Q: A phenylalanine on one of the target's helices lies against the antibody's light chain. What are the two proteins?

A: The target is a UDP-N-acetylglucosamine 2-epimerase sequence from a hydrothermal vent metagenome, possibly a single domain. The binder is an antibody Fv. All structures and binding effects here are computed, not measured.

Q: The target reads: MLGPVRQEVLSGYSNKSKFDKLNTKLKYFEDTQIVDDDYVQAATFSNTCRSKGVQGSHIDFLICAVAFRLKSEIFTTDNDFSYYEKHIPIQLFKM

The starting antibody reads: VH: EVKLEESGGGLVQPGGSMKLSCAASGFTVSKSFVDWVRQSPEKGLEWVAEIRRLSNELAIHYAESVKGRFTVSRDDSKSSVYLQMNSLRAEDTGIYYCSGTQYEYWGQGTLVTVSA VL: QVVLTQSPGIMSASPGEKVTITCSASSSDGLFYWFQQKPGTSPKLWIYSIYYRASGVPARFRGSGSGTSYSLTISRMEAEDAATYYCQQLYDFVYTFGGGTKLEIK

Predicted complex (target, then binder):
């Protein structure tokens, strides 16, 4: 599991019960190395979303790129990801 | 182990209808991308449709060549995705594959022949 | 309406030879995929999103490209690499396949 990715996603949580569920889920995705291709993929995702009028942070699209490479769901309470998923091939975990 | 199996193909006359099934095991269809792709000698591979989950809704998209004639549906209790094909044309002839999890898994295909 | 043009349509390569298959798109947007298919079998995902090798794909395969020009490269041809390769673009929720390149072993 990626340290910055896990921390950002967890810090967006406002409910302790949901926080505990998220943390348990993230433990099944062992820390993984970000690879160079992830940064390029994140830029591509950012450009795709921007072309559709959706802005996001660099770290958001890096999260998307890593999840896409690992074919993993993204667990977050950050509503911005629901806008990203309309334009790039990511999957959000749904409780 | 993930498995996909298409069924429901066969011979049908132009203008007819047919329903294909894609039975899945080893992954959750309701949380996955599922695509229909067809193949013919003349056209090669051709994407037909995709069904995927967004956070609060389904997203279904069709190739322009089948829009209005084909409908994708899903039955989560049976782990199955369906392709309802109406107003079939000769150019719809081909092997129809279902593919899951962003093309990571493929079925073996089912042949659809549209011929007078 | 996106059009993908693959080149060449058919090619041969000797074992150990470097092979490059190209895919030209009418639009520079989107994600690119590559598929391998052998006769009598279903297509297999080979490269997803320009760069990433699918599970089990040998390291000798590499995807590359930008803009409207994309390539699949085999650094050293092996007999098992003989197959038909298709590129595919995802653009605006629509997937478009190229016409395929049949790669034969000499």

How are residues identified?

A: Numbering is sequential along each chain, not by an antibody scheme. Antibody residues are marked heavy-chain or light-chain; unmarked ones, like that Phe68, are the target's. Each mutant is built on and compared with the reference, the best design so far.

Q: Does heavy-chain R52L+R53F improve predicted affinity?

A: No, predicted affinity drops. In CDR-H2, heavy-chain Arg52 hydrogen-bonds to the Glu85 backbone, while heavy-chain Arg53 sits near the like-charged Lys94. Hydrophobic side chains remove that repulsion but cannot make the bond. The mutant has no reliable placement, so the cause is uncertain.

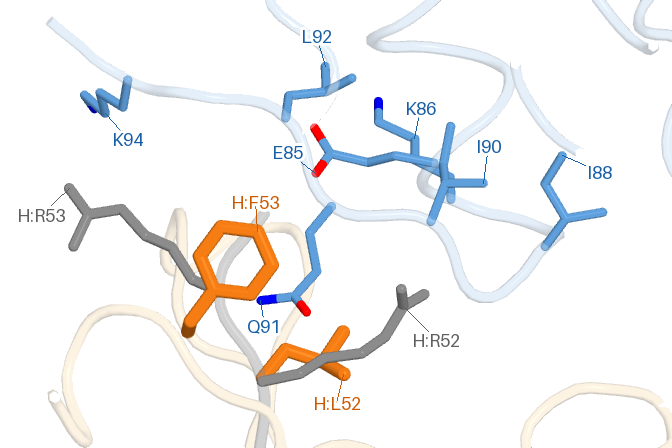
Heavy-chain R52L+R53F overlaid on the reference pose near Glu85 and Lys94, with old side chains gray, new ones orange and target residues blue. The close-ups each come from a single predicted structure, whose polar contacts are dashed; the text counts only contacts that most of the models share.

Q: Should I worry about heavy-chain S55T + light-chain Y52A?

A: Yes, binding is predicted to worsen. Heavy-chain Ser55 hydrogen-bonds with Glu85 and Lys94. Light-chain Tyr52, in CDR-L2, bonds to Asp37 and Asp38 and rests against Phe68 and Arg69. Losing its ring and hydroxyl is a plausible cause, but no dependable pose emerges.

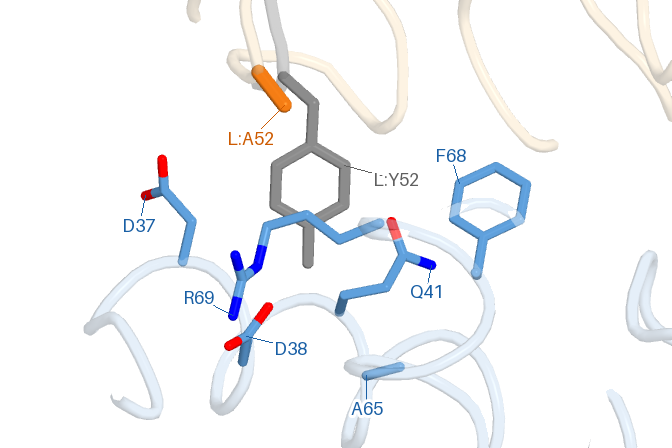
Light-chain Y52A overlaid on the reference pose beside Asp37, Asp38, Phe68 and Arg69.

Q: Is binding preserved with heavy-chain S55I + light-chain L31P?

A: No, it is predicted to be reduced. Isoleucine lacks the hydroxyl that heavy-chain Ser55 offers Glu85, and proline may distort CDR-L1, where light-chain Leu31 meets Phe45 and Pro89. The mutant's position is unresolved, and either swap could matter.

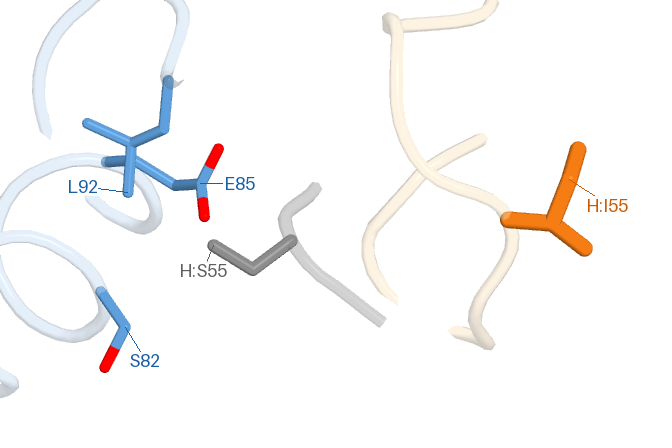
Heavy-chain S55I overlaid on the reference pose near Glu85 and Leu92.

Q: Is heavy-chain S32T+L54G + light-chain G30R+Y48K expected to increase affinity?

A: No, a decrease is expected. Heavy-chain Ser32 and light-chain Gly30 only graze the target, but heavy-chain Leu54 leans on Glu85 and Lys86, and the framework's light-chain Tyr48 lies against Phe68, Arg69 and Lys71. Lysine there could repel those basic neighbors, though the modelled complex is too uncertain to tell.

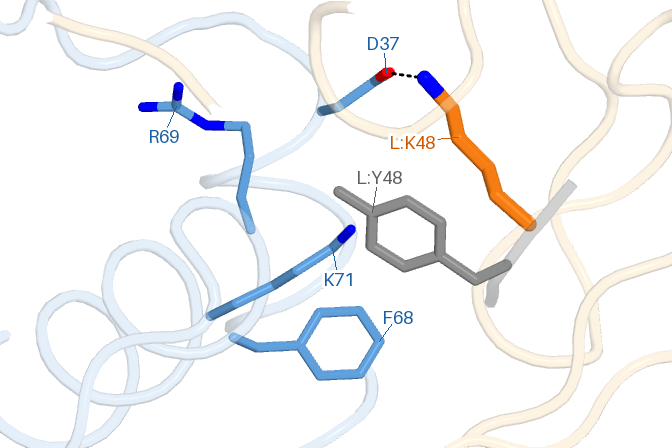
Light-chain Y48K with Phe68, Arg69 and Lys71.

Q: Would heavy-chain S32H + light-chain Y48I keep, gain or lose binding?

A: It is predicted to lose binding. Histidine adds bulk near Gln91. Isoleucine lacks both the flat ring of light-chain Tyr48 and a hydroxyl for its bond to the Arg69 backbone. No trustworthy pose shows which change counts.

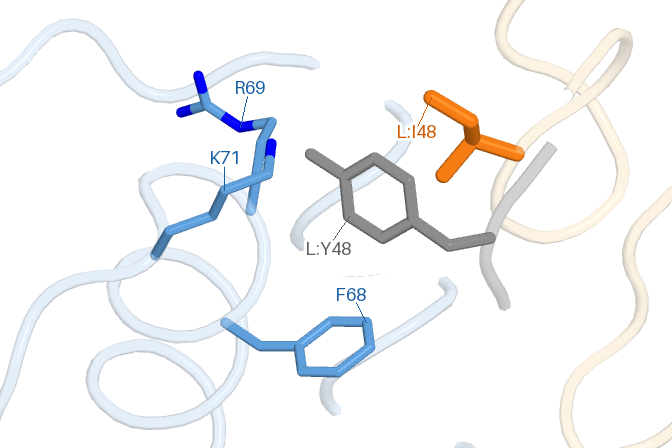
Light-chain Y48I with Phe68, Arg69 and Lys71.

Q: Suppose heavy-chain S55Y is introduced. What happens?

A: Binding is predicted to improve, and this becomes the reference. The serine's side-chain bond to Glu85 goes, but backbone hydrogen bonds with Glu85 and Lys94 remain, and the ring settles against Leu92 and Lys94. That added packing seems to outweigh the lost bond and heavy-chain Leu54's lost contact with Lys86.

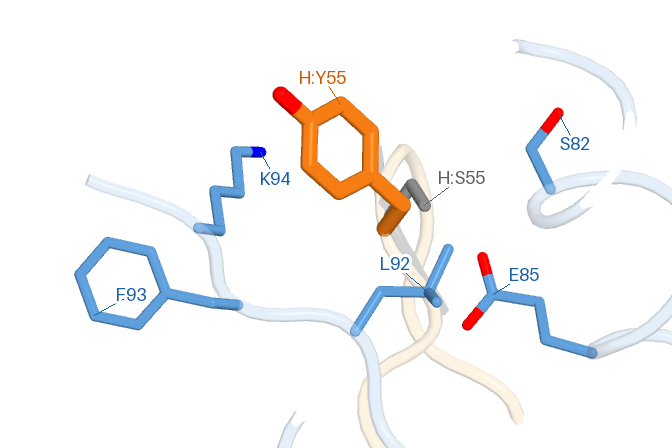
Heavy-chain S55Y with Glu85, Leu92 and Lys94.

Q: Does heavy-chain L54R + light-chain D29P+Y51F+D92E improve predicted affinity?

A: No, predicted affinity drops sharply. In the reference, heavy-chain Leu54 touches Glu85, light-chain Asp29 has a backbone bond with Thr48, light-chain Tyr51 covers Asp37 and Val40, and light-chain Asp92 pairs with Lys52. Proline could disturb the backbone bond, but without a credible pose no single swap can be blamed.

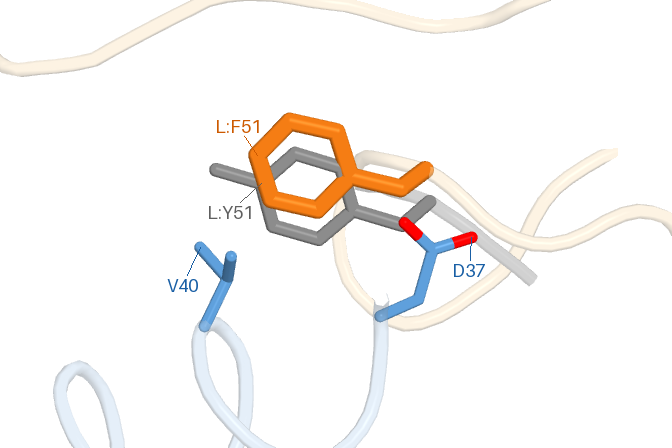
Light-chain Y51F overlaid on the reference pose beside Asp37 and Val40.

Q: Should I worry about light-chain I50P+Y51F?

A: No, binding is predicted to strengthen greatly, and both swaps carry forward. Light-chain Ile50 has no stable contact, whereas proline nestles against Asp37, Val40 and Gln41. Light-chain Phe51 keeps Asp37 but leaves Val40, and light-chain Tyr52 leaves Gln41. The compact proline may fit this helix and stiffen CDR-L2, though the swaps' contributions cannot be separated.

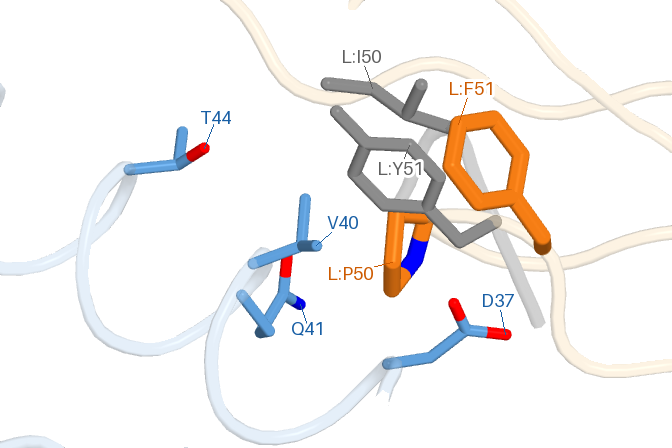
Light-chain I50P+Y51F with Asp37, Val40 and Gln41.

Q: Is binding preserved with heavy-chain R53L+Y55K?

A: No, it is predicted to be reduced. In this reference, heavy-chain Arg53 forms a salt bridge with Glu73 and bonds to the Leu92 backbone. Leucine trades these for packing and a backbone bond with Lys94. Heavy-chain Lys55 keeps only the Glu85 backbone bond. Heavy-chain Thr101 gains contact with Lys71, apparently too little to repay the lost charge pair and ring.

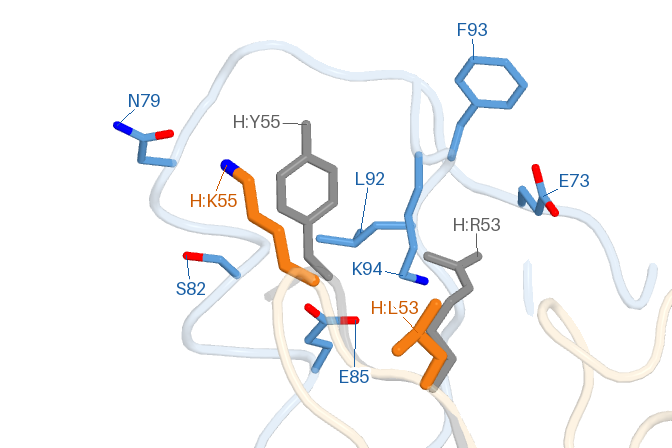
Heavy-chain R53L+Y55K with Glu73, Glu85, Leu92 and Lys94.

Q: Is heavy-chain K31R + light-chain F32I+R53K+F93N expected to increase affinity?

A: Yes, an increase is expected, giving a new reference. In CDR-H1, heavy-chain Arg31 keeps the backbone bond with Gln91 and adds a salt bridge to Glu73. Light-chain Asn93 exchanges the phenylalanine's packing along Lys86 to Pro89 for a bond to the Lys86 backbone. Light-chain positions 32 and 53 make no lasting contact before or after, and light-chain Pro50 loses Asp37. The new polar links may explain the gain, but neither is tested alone.

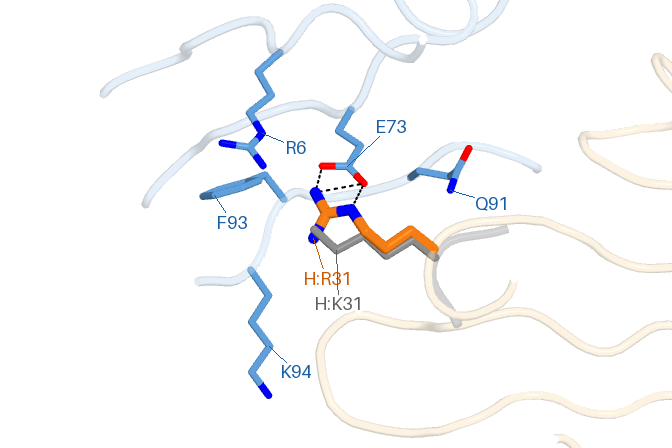
Heavy-chain K31R with Glu73 and Gln91.

Q: Would heavy-chain L54A + light-chain Y48V keep, gain or lose binding?

A: It is predicted to lose a great deal. Light-chain Val48 gives up the tyrosine's whole hold on Phe68, Arg69 and Lys71, and heavy-chain Ala54 scarcely reaches Glu85. Other contacts rearrange: light-chain Leu31 shifts from Pro89 to Gln41 and Phe68, and heavy-chain Glu104 leaves Lys71. Both smaller side chains probably leave gaps.

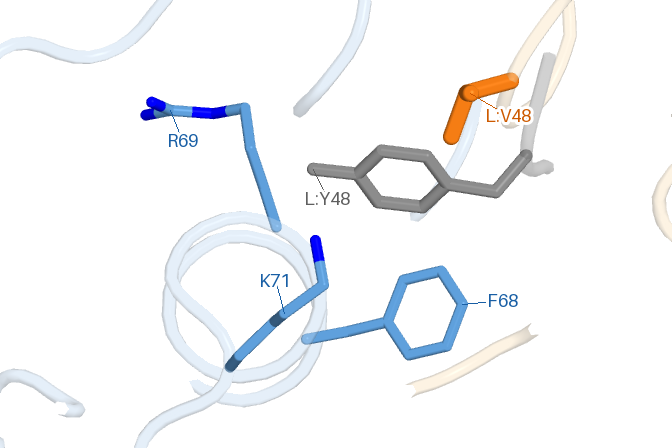
Light-chain Y48V with Phe68, Arg69 and Lys71.

Q: Suppose light-chain D92Y is introduced. What happens?

A: Predicted binding hardly changes, so the reference stays. This CDR-L3 position swaps a salt bridge with Lys52 for packing against Thr48 and Lys52 and a hydrogen bond to Ser51. The two arrangements appear to be worth about the same.

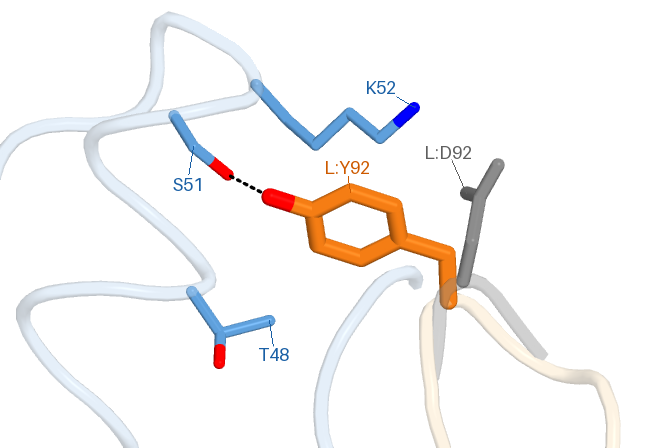
Light-chain D92Y with Thr48, Ser51 and Lys52.

Q: Does heavy-chain F33A+R52Y + light-chain Y48F+L90M improve predicted affinity?

A: No, predicted affinity falls steeply. Heavy-chain Phe33 and light-chain Leu90 both press on Pro89, and heavy-chain Arg52 bonds to the Glu85 and Ile90 backbones. The swaps alter all of these and remove the light-chain Tyr48 hydroxyl. The mutant cannot be placed reliably, leaving each one's share unknown.

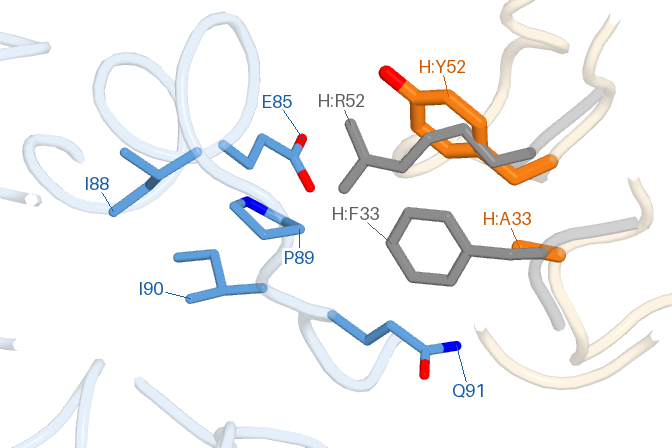
Heavy-chain F33A+R52Y overlaid on the reference pose near Glu85, Pro89, Ile90 and Gln91.

Q: Should I worry about heavy-chain S32V+L54I?

A: Yes, binding is predicted to worsen. Heavy-chain Val32 brushes Gln91 as serine does. Heavy-chain Ile54 keeps Glu85 and adds Lys86, but heavy-chain Tyr55 loses its backbone bond with Lys94. Branching close to the backbone may nudge the loop, though the contacts explain this only partly.

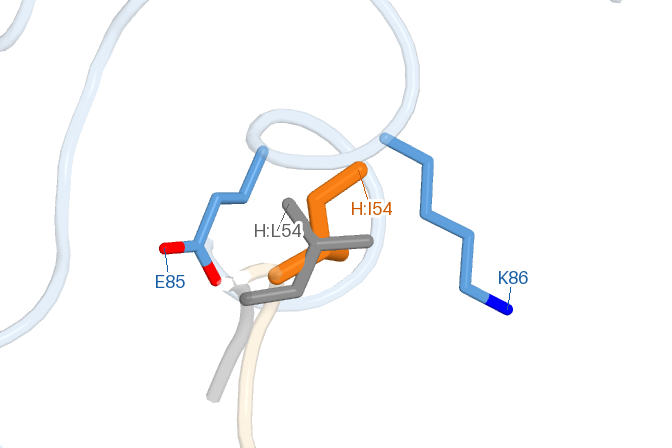
Heavy-chain L54I with Glu85 and Lys86.

Q: Is binding preserved with heavy-chain R53L + light-chain Y52F?

A: No, it is predicted to be reduced. Heavy-chain Leu53 forfeits the Glu73 salt bridge and Leu92 backbone bond. Light-chain Phe52 gains Val35 but loses Phe68 and the hydrogen bond to Asp38. Heavy-chain Arg52 picks up a salt bridge with Glu85, yet heavy-chain Tyr55 loses its Lys94 bond and light-chain Tyr48 leaves Phe68. The losses seem to dominate.

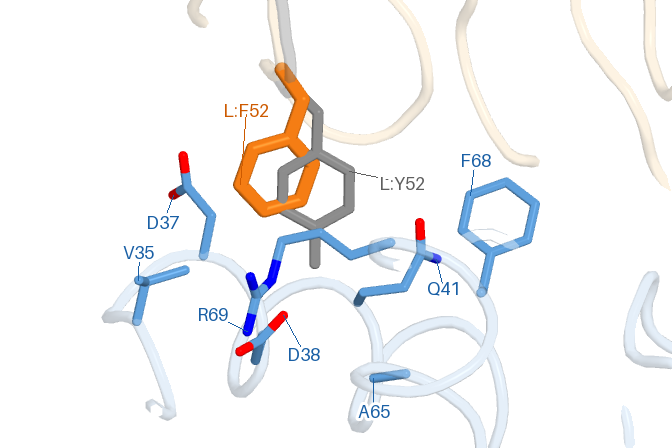
Light-chain Y52F with Val35, Asp37, Asp38, Phe68 and Arg69.

Q: Is heavy-chain R52Y + light-chain F51S expected to increase affinity?

A: No, a large decrease is expected. Tyrosine is unlikely to reproduce heavy-chain Arg52's bonds to the Glu85 and Ile90 backbones, and serine removes the ring lying on Asp37. With no convincing pose, both explanations remain inferences.

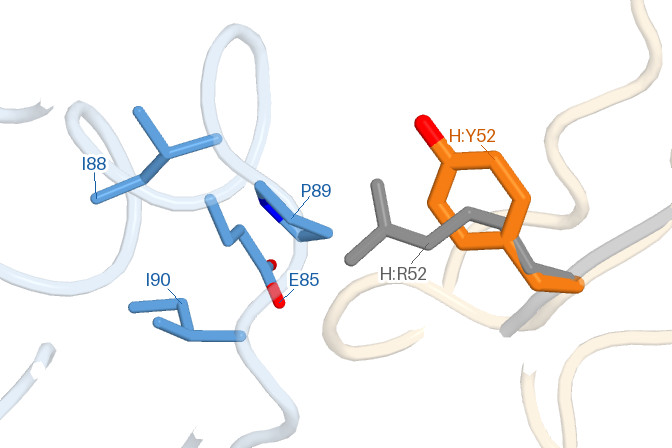
Heavy-chain R52Y overlaid on the reference pose near Glu85 and Ile90.

Q: Which design is best overall?

A: The one carrying heavy-chain K31R+S55Y and light-chain F32I+I50P+Y51F+R53K+F93N. It is predicted to bind far better than the start, with a confidently modelled interface.

Its sequence is: VH: EVKLEESGGGLVQPGGSMKLSCAASGFTVSRSFVDWVRQSPEKGLEWVAEIRRLYNELAIHYAESVKGRFTVSRDDSKSSVYLQMNSLRAEDTGIYYCSGTQYEYWGQGTLVTVSA VL: QVVLTQSPGIMSASPGEKVTITCSASSSDGLIYWFQQKPGTSPKLWIYSPFYKASGVPARFRGSGSGTSYSLTISRMEAEDAATYYCQQLYDNVYTFGGGTKLEIK

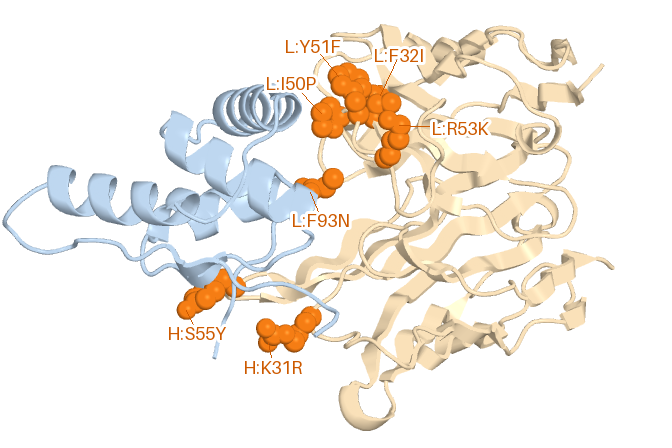
The final complex, target pale blue and antibody pale orange, with side chains that differ from the start as orange spheres.

Q: What does this target want from a binder?

A: On the helices, the predictions favor rings: light-chain Tyr48 and Tyr52 against Phe68 and Arg69, with hydroxyls for the Arg69 backbone and Asp38, and light-chain Pro50 and Phe51 along Asp37 to Gln41. Pro89 takes hydrophobic partners, namely heavy-chain Phe33 and light-chain Leu31 and Leu90.

They also favor heavy-chain Arg31 and Arg53 facing Glu73, heavy-chain Arg52 and light-chain Asn93 bonding to the target's backbone, heavy-chain Leu54 on Glu85, and heavy-chain Tyr55 on Leu92 and Lys94. Light-chain position 92 accepts aspartate or tyrosine.

They disfavor replacing light-chain Tyr48 or Tyr52, or heavy-chain Arg52, Arg53 or Leu54. Those swaps always come with others, so the warning is firmer for the combinations than for any one position.